Mutating a nanobody against an Enterobacteriaceae cytochrome

The target is a cytochrome from Enterobacteriaceae, possibly a single domain of it: MTNETKPLTDFDQMMKDLSAENKPVEFGKYTFYVRPMTVAEYNIHTENDDKLSRDEETIFRCTMNKDGSQMFTNIEQVKLLNVQLRRVLIGNIAHLTLYIDPAVFEKK

The starting nanobody, numbered sequentially along its chain: QVQLQESGGGLVQAGGSLRLSCAVSGISVSLLIMYWYRQAPGKQRELVAIITPKGNIDYADSAKGRFTISRDNTKNTVYLQMDNLKPEDTAVYYCNAQDKYNAYWGQGTQVTVSS

The predicted pose of the binder on its target:
């Protein structure tokens, strides 16, 4: 018997997250919200050879408040985030941008 | 000082058209990633359209085929042409600009589509 309470339907929740609203990201007691890059933003990201700068700029663009407005108004705010939070945010943005499929992550 | 001034919102009948403008001062629009967002009452603000400095354009699925973003560098202005408007397009529309260091927002312009 399928349990009707969340999170039994992890696939259903994932599809909602991918197809609807900004994804909540928990870090300690705080919640951040992220959206995927658009194709145009992905191109800007991949064309920037400076790994630190491109991640900071993508966090700047794709981190939202709960209401969907942009969380950061100045990139210096992003630079003040600790390294672990920045890794969590960029990882979640990248995940949303690049659908996780074993074929996509097949190596070499 | 960078400022964004939206205009062109208003009341329109379903099936009608509106053209929103975002006039930019203080920086060349050609250097900016320009976005249109919208927010309906009780809903999250959502991305509608983007145009990059190189002219790459994306649209949200709800806008594809009906809305067109464009940029006029000589007038330093970005436009959102909205055709075949539907009641669900009713929202405050915001212009957003980003350079490498800062994000800038306009005050928003109300679009109301009556049935």
């Amino acid at each position: 018997m399928t349990n009707e309470t969340k999170p039994l339907t992890d696939f259903d929740q994932m599809m909602k997250d991918l197809s609807a609203e900004n994804k909540p990201v928990e870090f300690g007691k705080y919640t951040f919200y992220v959206r995927p890059m658009t194709v145009a933003e992905y191109n800007i990201h991949t064309e920037n050879d400076d790994k630190l700068s491109r991640d900071e700029e993508t966090i700047f663009r794709c981190t939202m408040n709960k209401d969907g407005s942009q969380m950061f108004t100045n990139i210096e705010q992003v630079k003040l985030l600790n390294v672990q939070l920045r890794r969590v945010l960029i990882g979640n943005i990248a995940h949303l941008t690049l659908y996780i499929d074993p074929a996509v992550f097949e190596k070499k | 000082q960078v400022q964004l001034q939206e205009s062109g919102g208003g009341l329109v009948q379903a099936g009608g058209s509106l053209r929103l403008s975002c006039a930019v001062s203080g920086i060349s629009v050609s250097l900016l990633i320009m976005y249109w967002y919208r927010q309906a009452p009780g809903k999250q603000r959502e991305l509608v359209a983007i145009i990059t400095p190189k002219g790459n354009i994306d649209y949200a699925d709800s806008a594809k085929g009906r809305f067109t973003i464009s940029r006029d560098n000589t007038k330093n202005t970005v436009y959102l042409q909205m055709d075949n408007l539907k009641p669900e397009d009713t929202a405050v529309y915001y212009c957003n600009a980003q350079d490498k260091y800062n994000a800038y927002w306009g005050q928003g312009t109300q679009v109301t589509v009556s049935s």

All structures and outcomes described here are computed predictions, and none comes from an experiment.

The first variant carries T52F in CDR2, and the result is a large predicted loss against the starting design, our initial reference. The binder's T52 rests against target I44, whereas with phenylalanine the nanobody cannot be placed reliably on the target. An aromatic ring is a reasonable partner for isoleucine, so the likely trouble is fitting so large a group into a space suited to threonine.

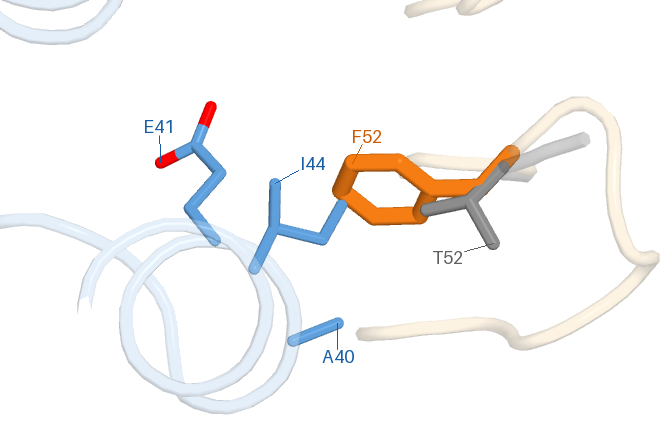
T52F beside target A40, E41 and I44, with the old side chain in gray, the new one in orange and target residues in blue. In every panel, a dashed line is a polar contact in that particular model; the text goes by what most predictions agree on, which may be fewer bonds.

Combining Y35G, I50D and N102M gives a variant far inferior by the score. In the reference, binder Y35 hydrogen-bonds to target E41, I50 lies against target T38 and E41, and N102 hydrogen-bonds to target N74. The variant has no dependable pose. Removing the tyrosine while placing a carboxylate near E41 looks unfavorable, but the three effects cannot be separated.

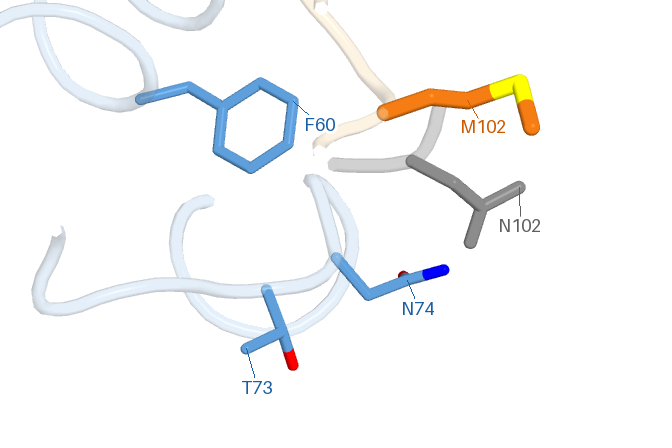
N102M with target F60, T73 and N74, the variant superimposed on the reference pose.

N102D, alone in CDR3, brings a large predicted loss. Asparagine hydrogen-bonds to target N74, and with aspartate no convincing complex emerges. The two side chains have nearly the same shape, which suggests that the cost lies in the added negative charge or in losing the amide's hydrogen-bond donor.

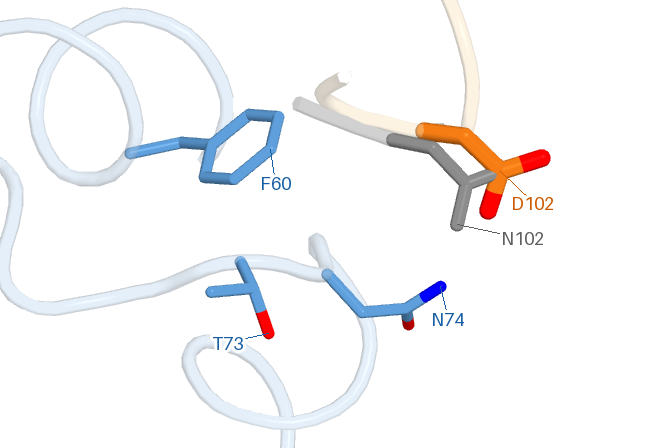
N102D overlaid on the reference pose, near target F60, T73 and N74.

N56W in CDR2 yields a predicted gain and becomes the reference. The asparagine only grazes target A40 and N43, while the tryptophan lies against A40, N43, I44 and E47, along one face of a target helix. The broad indole probably helps by covering helical surface, including the hydrophobic I44, that the shorter side chain cannot reach.

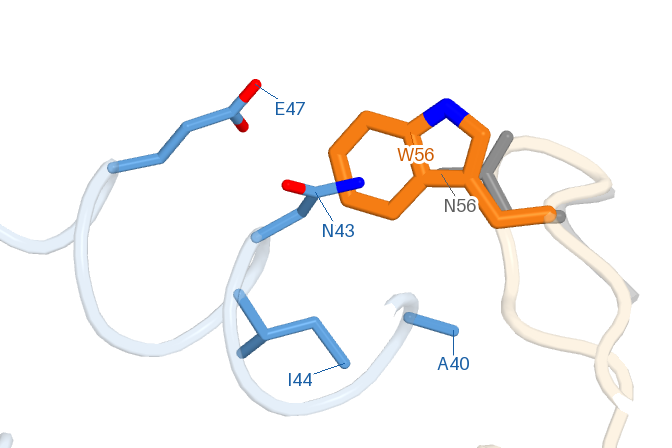
N56W with target A40, N43, I44 and E47.

With W56 in place, Y35Q, D99A and Y101L together produce a large predicted loss. Beforehand, binder Y35 bonds to target E41 and D99 just brushes target F60. Binder Y101 leans on target I75 and uses its backbone to hydrogen-bond to N74 and I75. The variant's placement is too uncertain to show what survives. Leucine could in principle keep those backbone bonds, but no single mutation can be blamed or cleared.

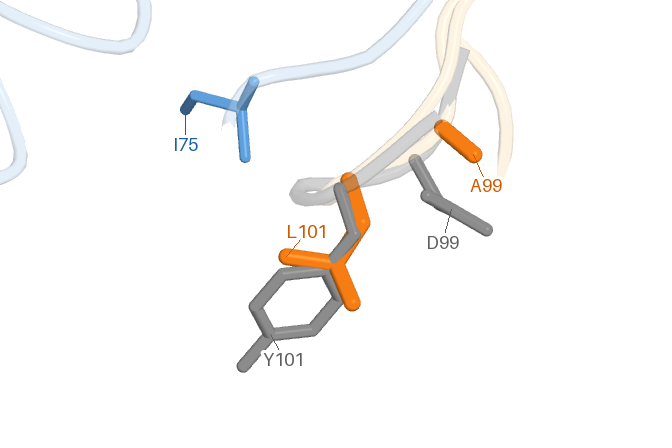
Y101L and D99A, shown with target I75.

Y35L by itself is far inferior by the score. The binder's tyrosine both presses against target E41 and hydrogen-bonds to it, and the leucine variant has no well-defined binding mode. Leucine is hydrophobic but lacks the flat ring and hydroxyl, so nonpolar bulk alone seems insufficient beside this glutamate.

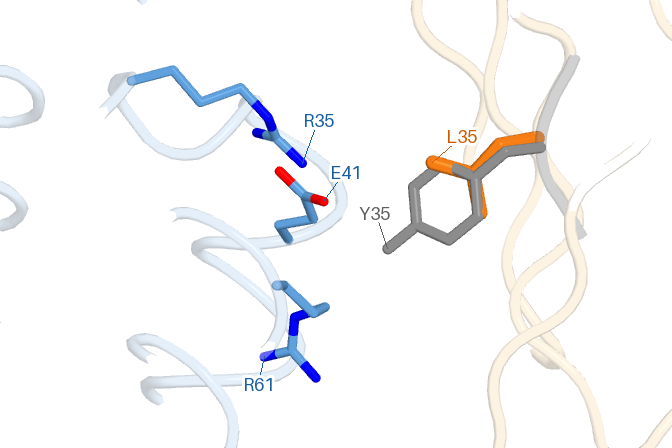
The binder's Y35L among target R35, E41 and R61.

The next variant combines Y35H, T52V and D58N, for a large predicted loss. The reference has binder Y35 on target E41 and T52 on target I44. Its D58 nestles against target T38, V39 and A40, hydrogen-bonding to T38 and to the backbone of the other two. That is the start of a helix, where exposed backbone amides suit a carboxylate. Neutral asparagine may serve less well there, but with three mutations and no trustworthy pose, this remains conjecture.

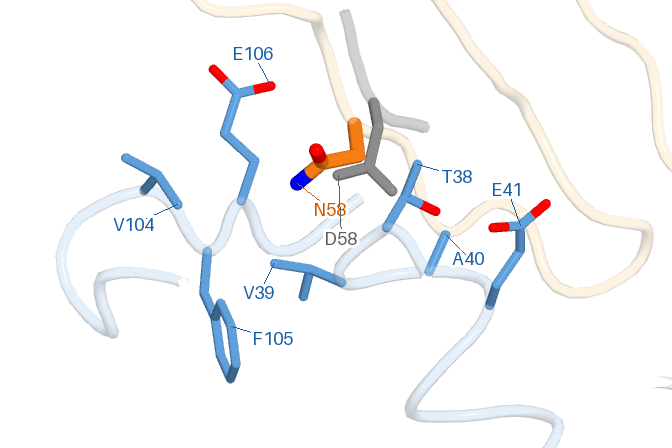
D58N with target T38, V39, A40, E41, V104, F105 and E106.

For Y35R, the predicted loss is large. One could imagine arginine replacing the tyrosine's hydrogen bond to target E41 with a salt bridge, yet no reliable complex is found. Target R35 and R61 are nearby and may repel another positive charge. Since leucine also fares badly, the simpler inference is that the site needs tyrosine's particular shape and hydroxyl.

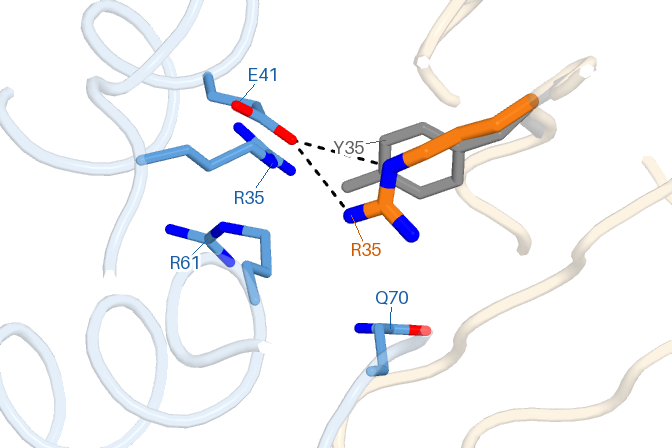
The binder's Y35R with target R35, E41, R61 and Q70.

A103L in CDR3 leaves the design far inferior by the score. The alanine tucks against target F60 and T73, and its main chain hydrogen-bonds to that of T73. With leucine the pose is unresolved. Backbone pairing holds the chains close together, so a side chain much larger than a methyl group may force them apart.

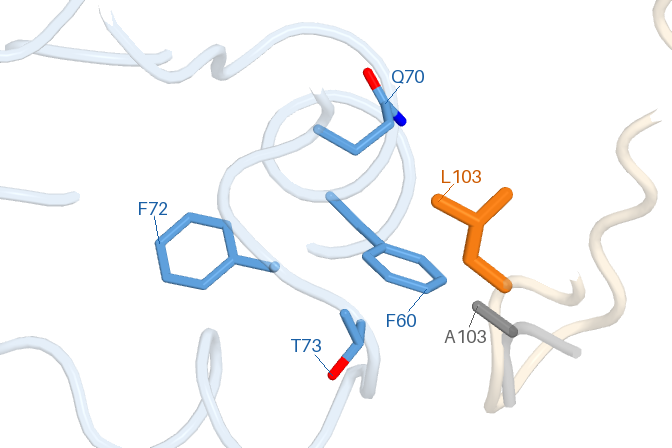
A103L beside target F60, Q70, F72 and T73.

Making T52G, D58I and D99E at once causes a large predicted loss. Glycine removes the side chain that meets target I44, and isoleucine cannot reproduce the aspartate's hydrogen bonds to target T38, V39 and A40. Binder D99 has only a glancing contact with target F60 to lose. The first two mutations are the more obvious suspects, though there is no credible pose in which to check.

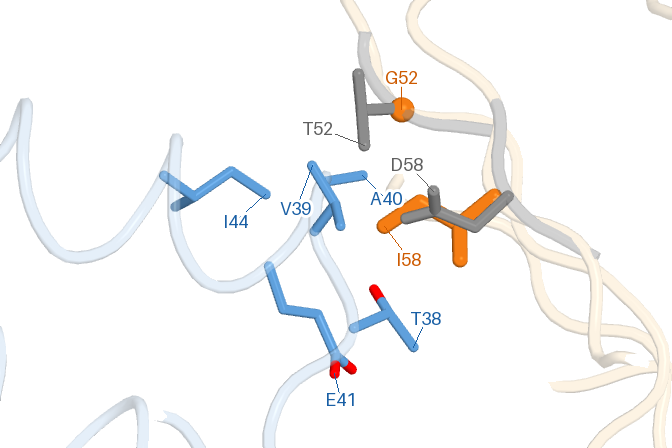
D58I and T52G placed on the reference pose, with target T38, V39, A40, E41 and I44.

A variant with N96I, D99Y and N102G, all in CDR3, is far inferior by the score. In the reference, binder N96 and D99 merely skim target Q70 and F60, respectively, while N102 bonds to target N74. The mutated nanobody finds no clear orientation. Glycine gives up the side-chain bond and may loosen the loop, although either larger replacement could also disturb it.

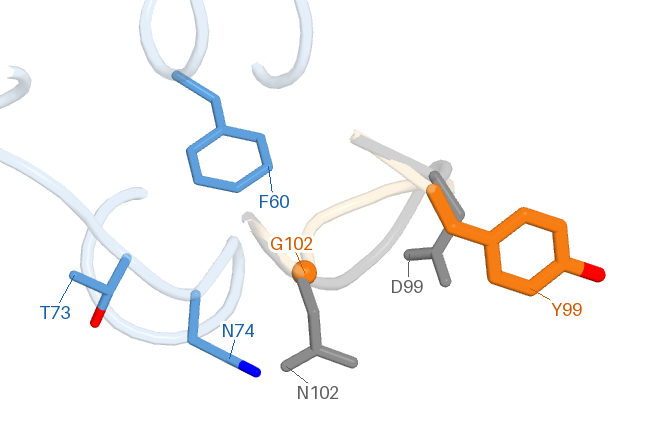
N102G and D99Y superimposed on the reference pose, with target F60, T73 and N74.

I33W, T52S and Q98D jointly give a large predicted loss. Binder I33 ordinarily sits against target I44 and R61, T52 also meets I44, and Q98 hydrogen-bonds to target Q70. The new contacts cannot be assigned with any confidence. Tryptophan might crowd the interface, while serine loses a methyl group and aspartate has less reach than glutamine.

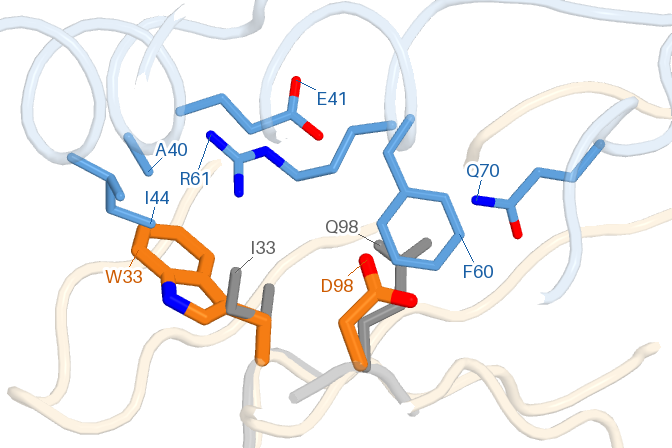
Q98D and I33W overlaid on the reference pose, with target A40, E41, I44, F60, R61 and Q70.

The variant bearing I50L, Y59L and Q98F is superior by the score, and all three mutations pass into the reference. At binder position 98, a hydrogen bond to target Q70 gives way to a ring lying against target F60, R61 and Q70. Binder L50 touches target T38 and E41, where I50 in the preceding reference touches only E41. Position 59 makes no persistent contact either way. Aromatic packing near F60 is an attractive explanation, but the gain belongs to the set.

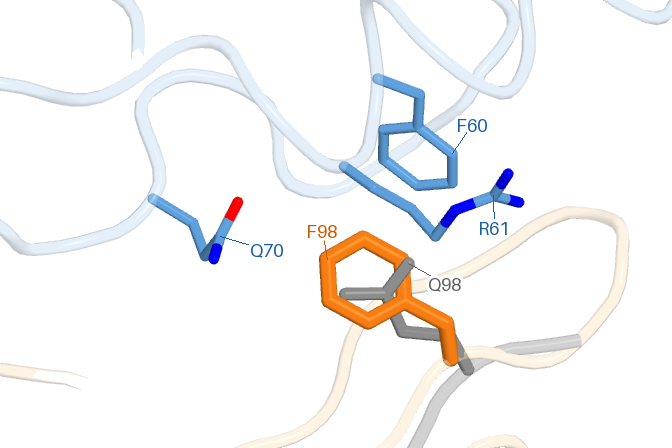
Q98F with target F60, R61 and Q70.

Adding S28A, D99T and N102H brings a predicted gain, and this variant takes over as the reference. Binder H102 hydrogen-bonds to target N74 as the asparagine does, T99 stays at the fringe of target F60, and position 28 has no lasting contact before or after. Meanwhile, binder Y101 loses its backbone hydrogen bond to target N74. These contacts do not explain the improvement.

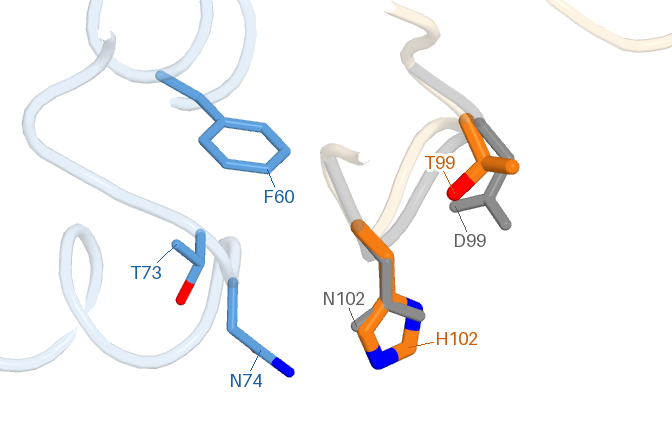
N102H and D99T near target F60, T73 and N74.

L50I, L59Y and F98Q restore three starting residues, at a large predicted loss. Binder Q98 regains its hydrogen bond to target Q70 but gives up the ring's packing on F60, R61 and Q70. I50 keeps the leucine's partners, and position 59 still has none. Elsewhere, binder I33 loses target R61, and binder Y37 loses target M64. This strengthens the suspicion that F98 helps seat the surrounding interface, although the same three positions again change together.

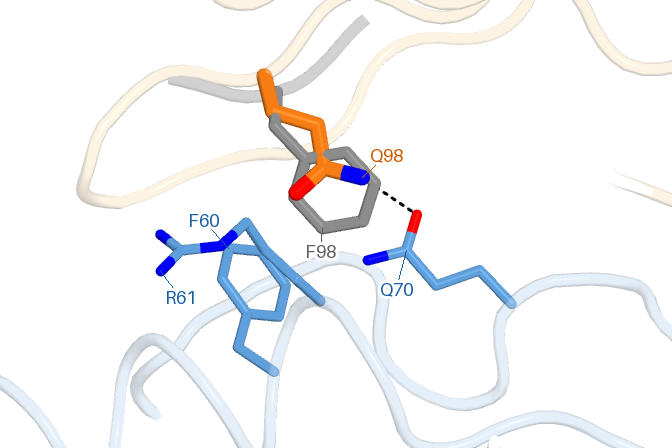
F98Q beside target F60, R61 and Q70.

L31E in CDR1 is about level by the score, so the reference keeps L31. Neither leucine nor glutamate engages the target consistently, which probably explains why such a sharp change in chemistry matters so little.

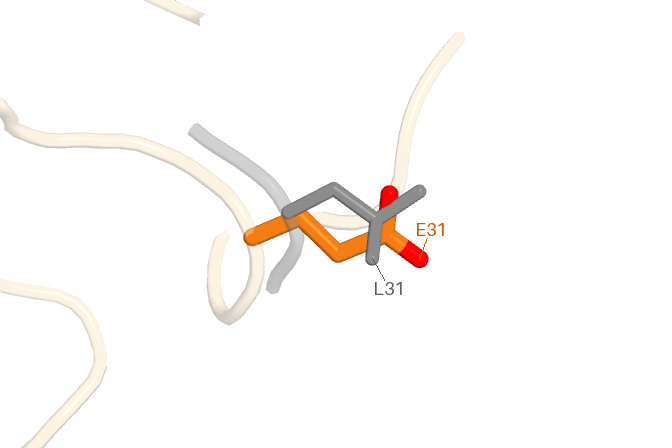
L31E, with no target residue close enough to be drawn.

With I33V, T52S and D58W, the design is far inferior by the score. The first two mutations trim side chains that rest on target I44, and the third replaces the carboxylate at target T38, V39 and A40 with a bulky ring. No reliable pose results. Both thinner packing and lost hydrogen bonds are plausible causes, and this variant cannot distinguish them.

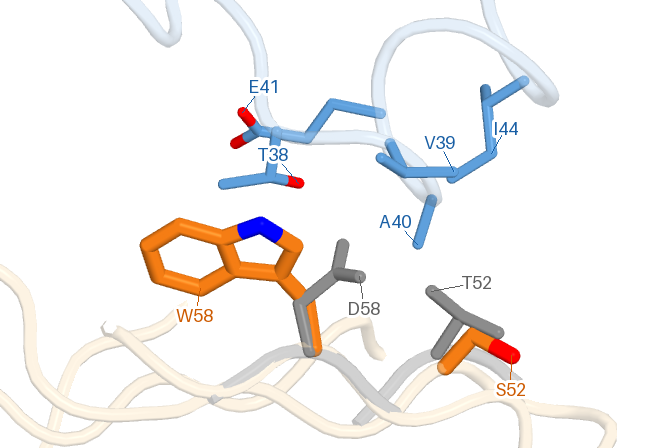
D58W and T52S set on the reference pose, with target T38, V39, A40, E41 and I44.

Y101R gives essentially no predicted change and is not carried forward. Arginine preserves the tyrosine's backbone hydrogen bond and packing with target I75. It adds a salt bridge to target E76 but also approaches the positive charge of target K79. Those effects may cancel, or the preserved contacts may simply matter more.

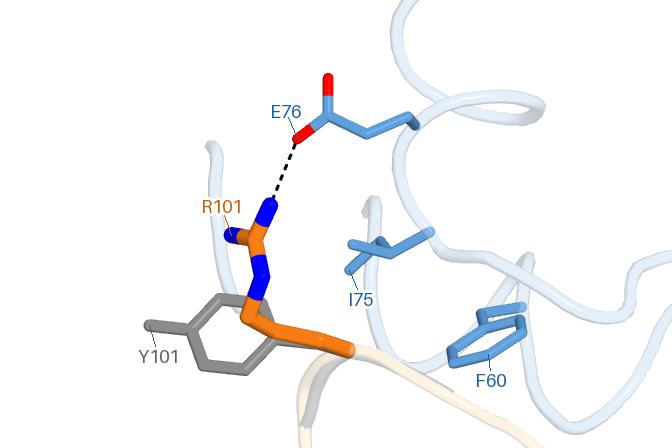
Y101R with target F60, I75 and E76.

The best design overall carries S28A, I50L, N56W, Y59L, Q98F, D99T and N102H. It is far superior to the starting nanobody by the score, and its interface is predicted with moderate confidence.

Its sequence is: QVQLQESGGGLVQAGGSLRLSCAVSGIAVSLLIMYWYRQAPGKQRELVALITPKGWIDLADSAKGRFTISRDNTKNTVYLQMDNLKPEDTAVYYCNAFTKYHAYWGQGTQVTVSS

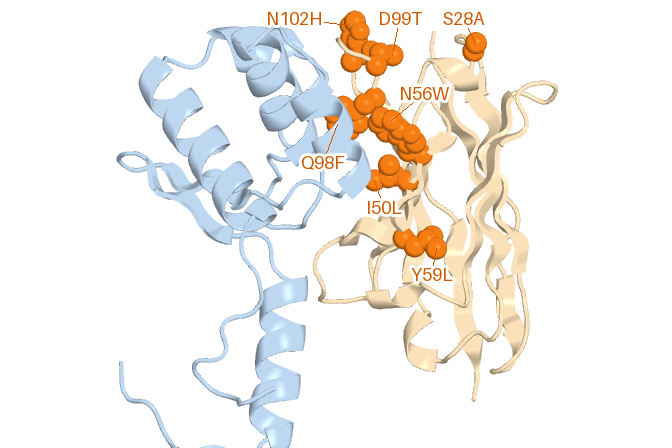
The whole final complex, with the target in pale blue, the binder in pale orange and side chains that differ from the start as orange spheres.

Against this target, the predictions favor a binder that covers the stretch from target T38 to E47 with closely fitted packing and specific polar groups. That means a broad aromatic at binder position 56, a tyrosine at 35 for target E41, and modest side chains such as I33, L50 and T52 around them. Binder D58 supplies a carboxylate at the start of the helix, though it is only ever mutated alongside other residues, and K54, never varied, forms a salt bridge with target E47.

In CDR3, the favored combination has an aromatic at 98 against target F60, R61 and Q70, histidine or asparagine at 102 to bond with target N74, and a small residue at 103. Binder positions 101 and 103 pair their backbones with target I75 and T73, and 101 accepts either tyrosine or arginine. The modelled interface also includes binder K100 on target E57 and the framework residues Y37, Q39, Q44, R45 and W105, mainly along the target loop from M64 to Q70, although none of these is tested by mutation.

The predictions argue against phenylalanine at binder position 52, leucine at 103, aspartate at 102 and replacing Y35, which goes with a large loss in every variant that tries it. They favor adding bulk where there appears to be open target surface to cover, as at 56 and probably 98, while preserving the residues that already fit closely.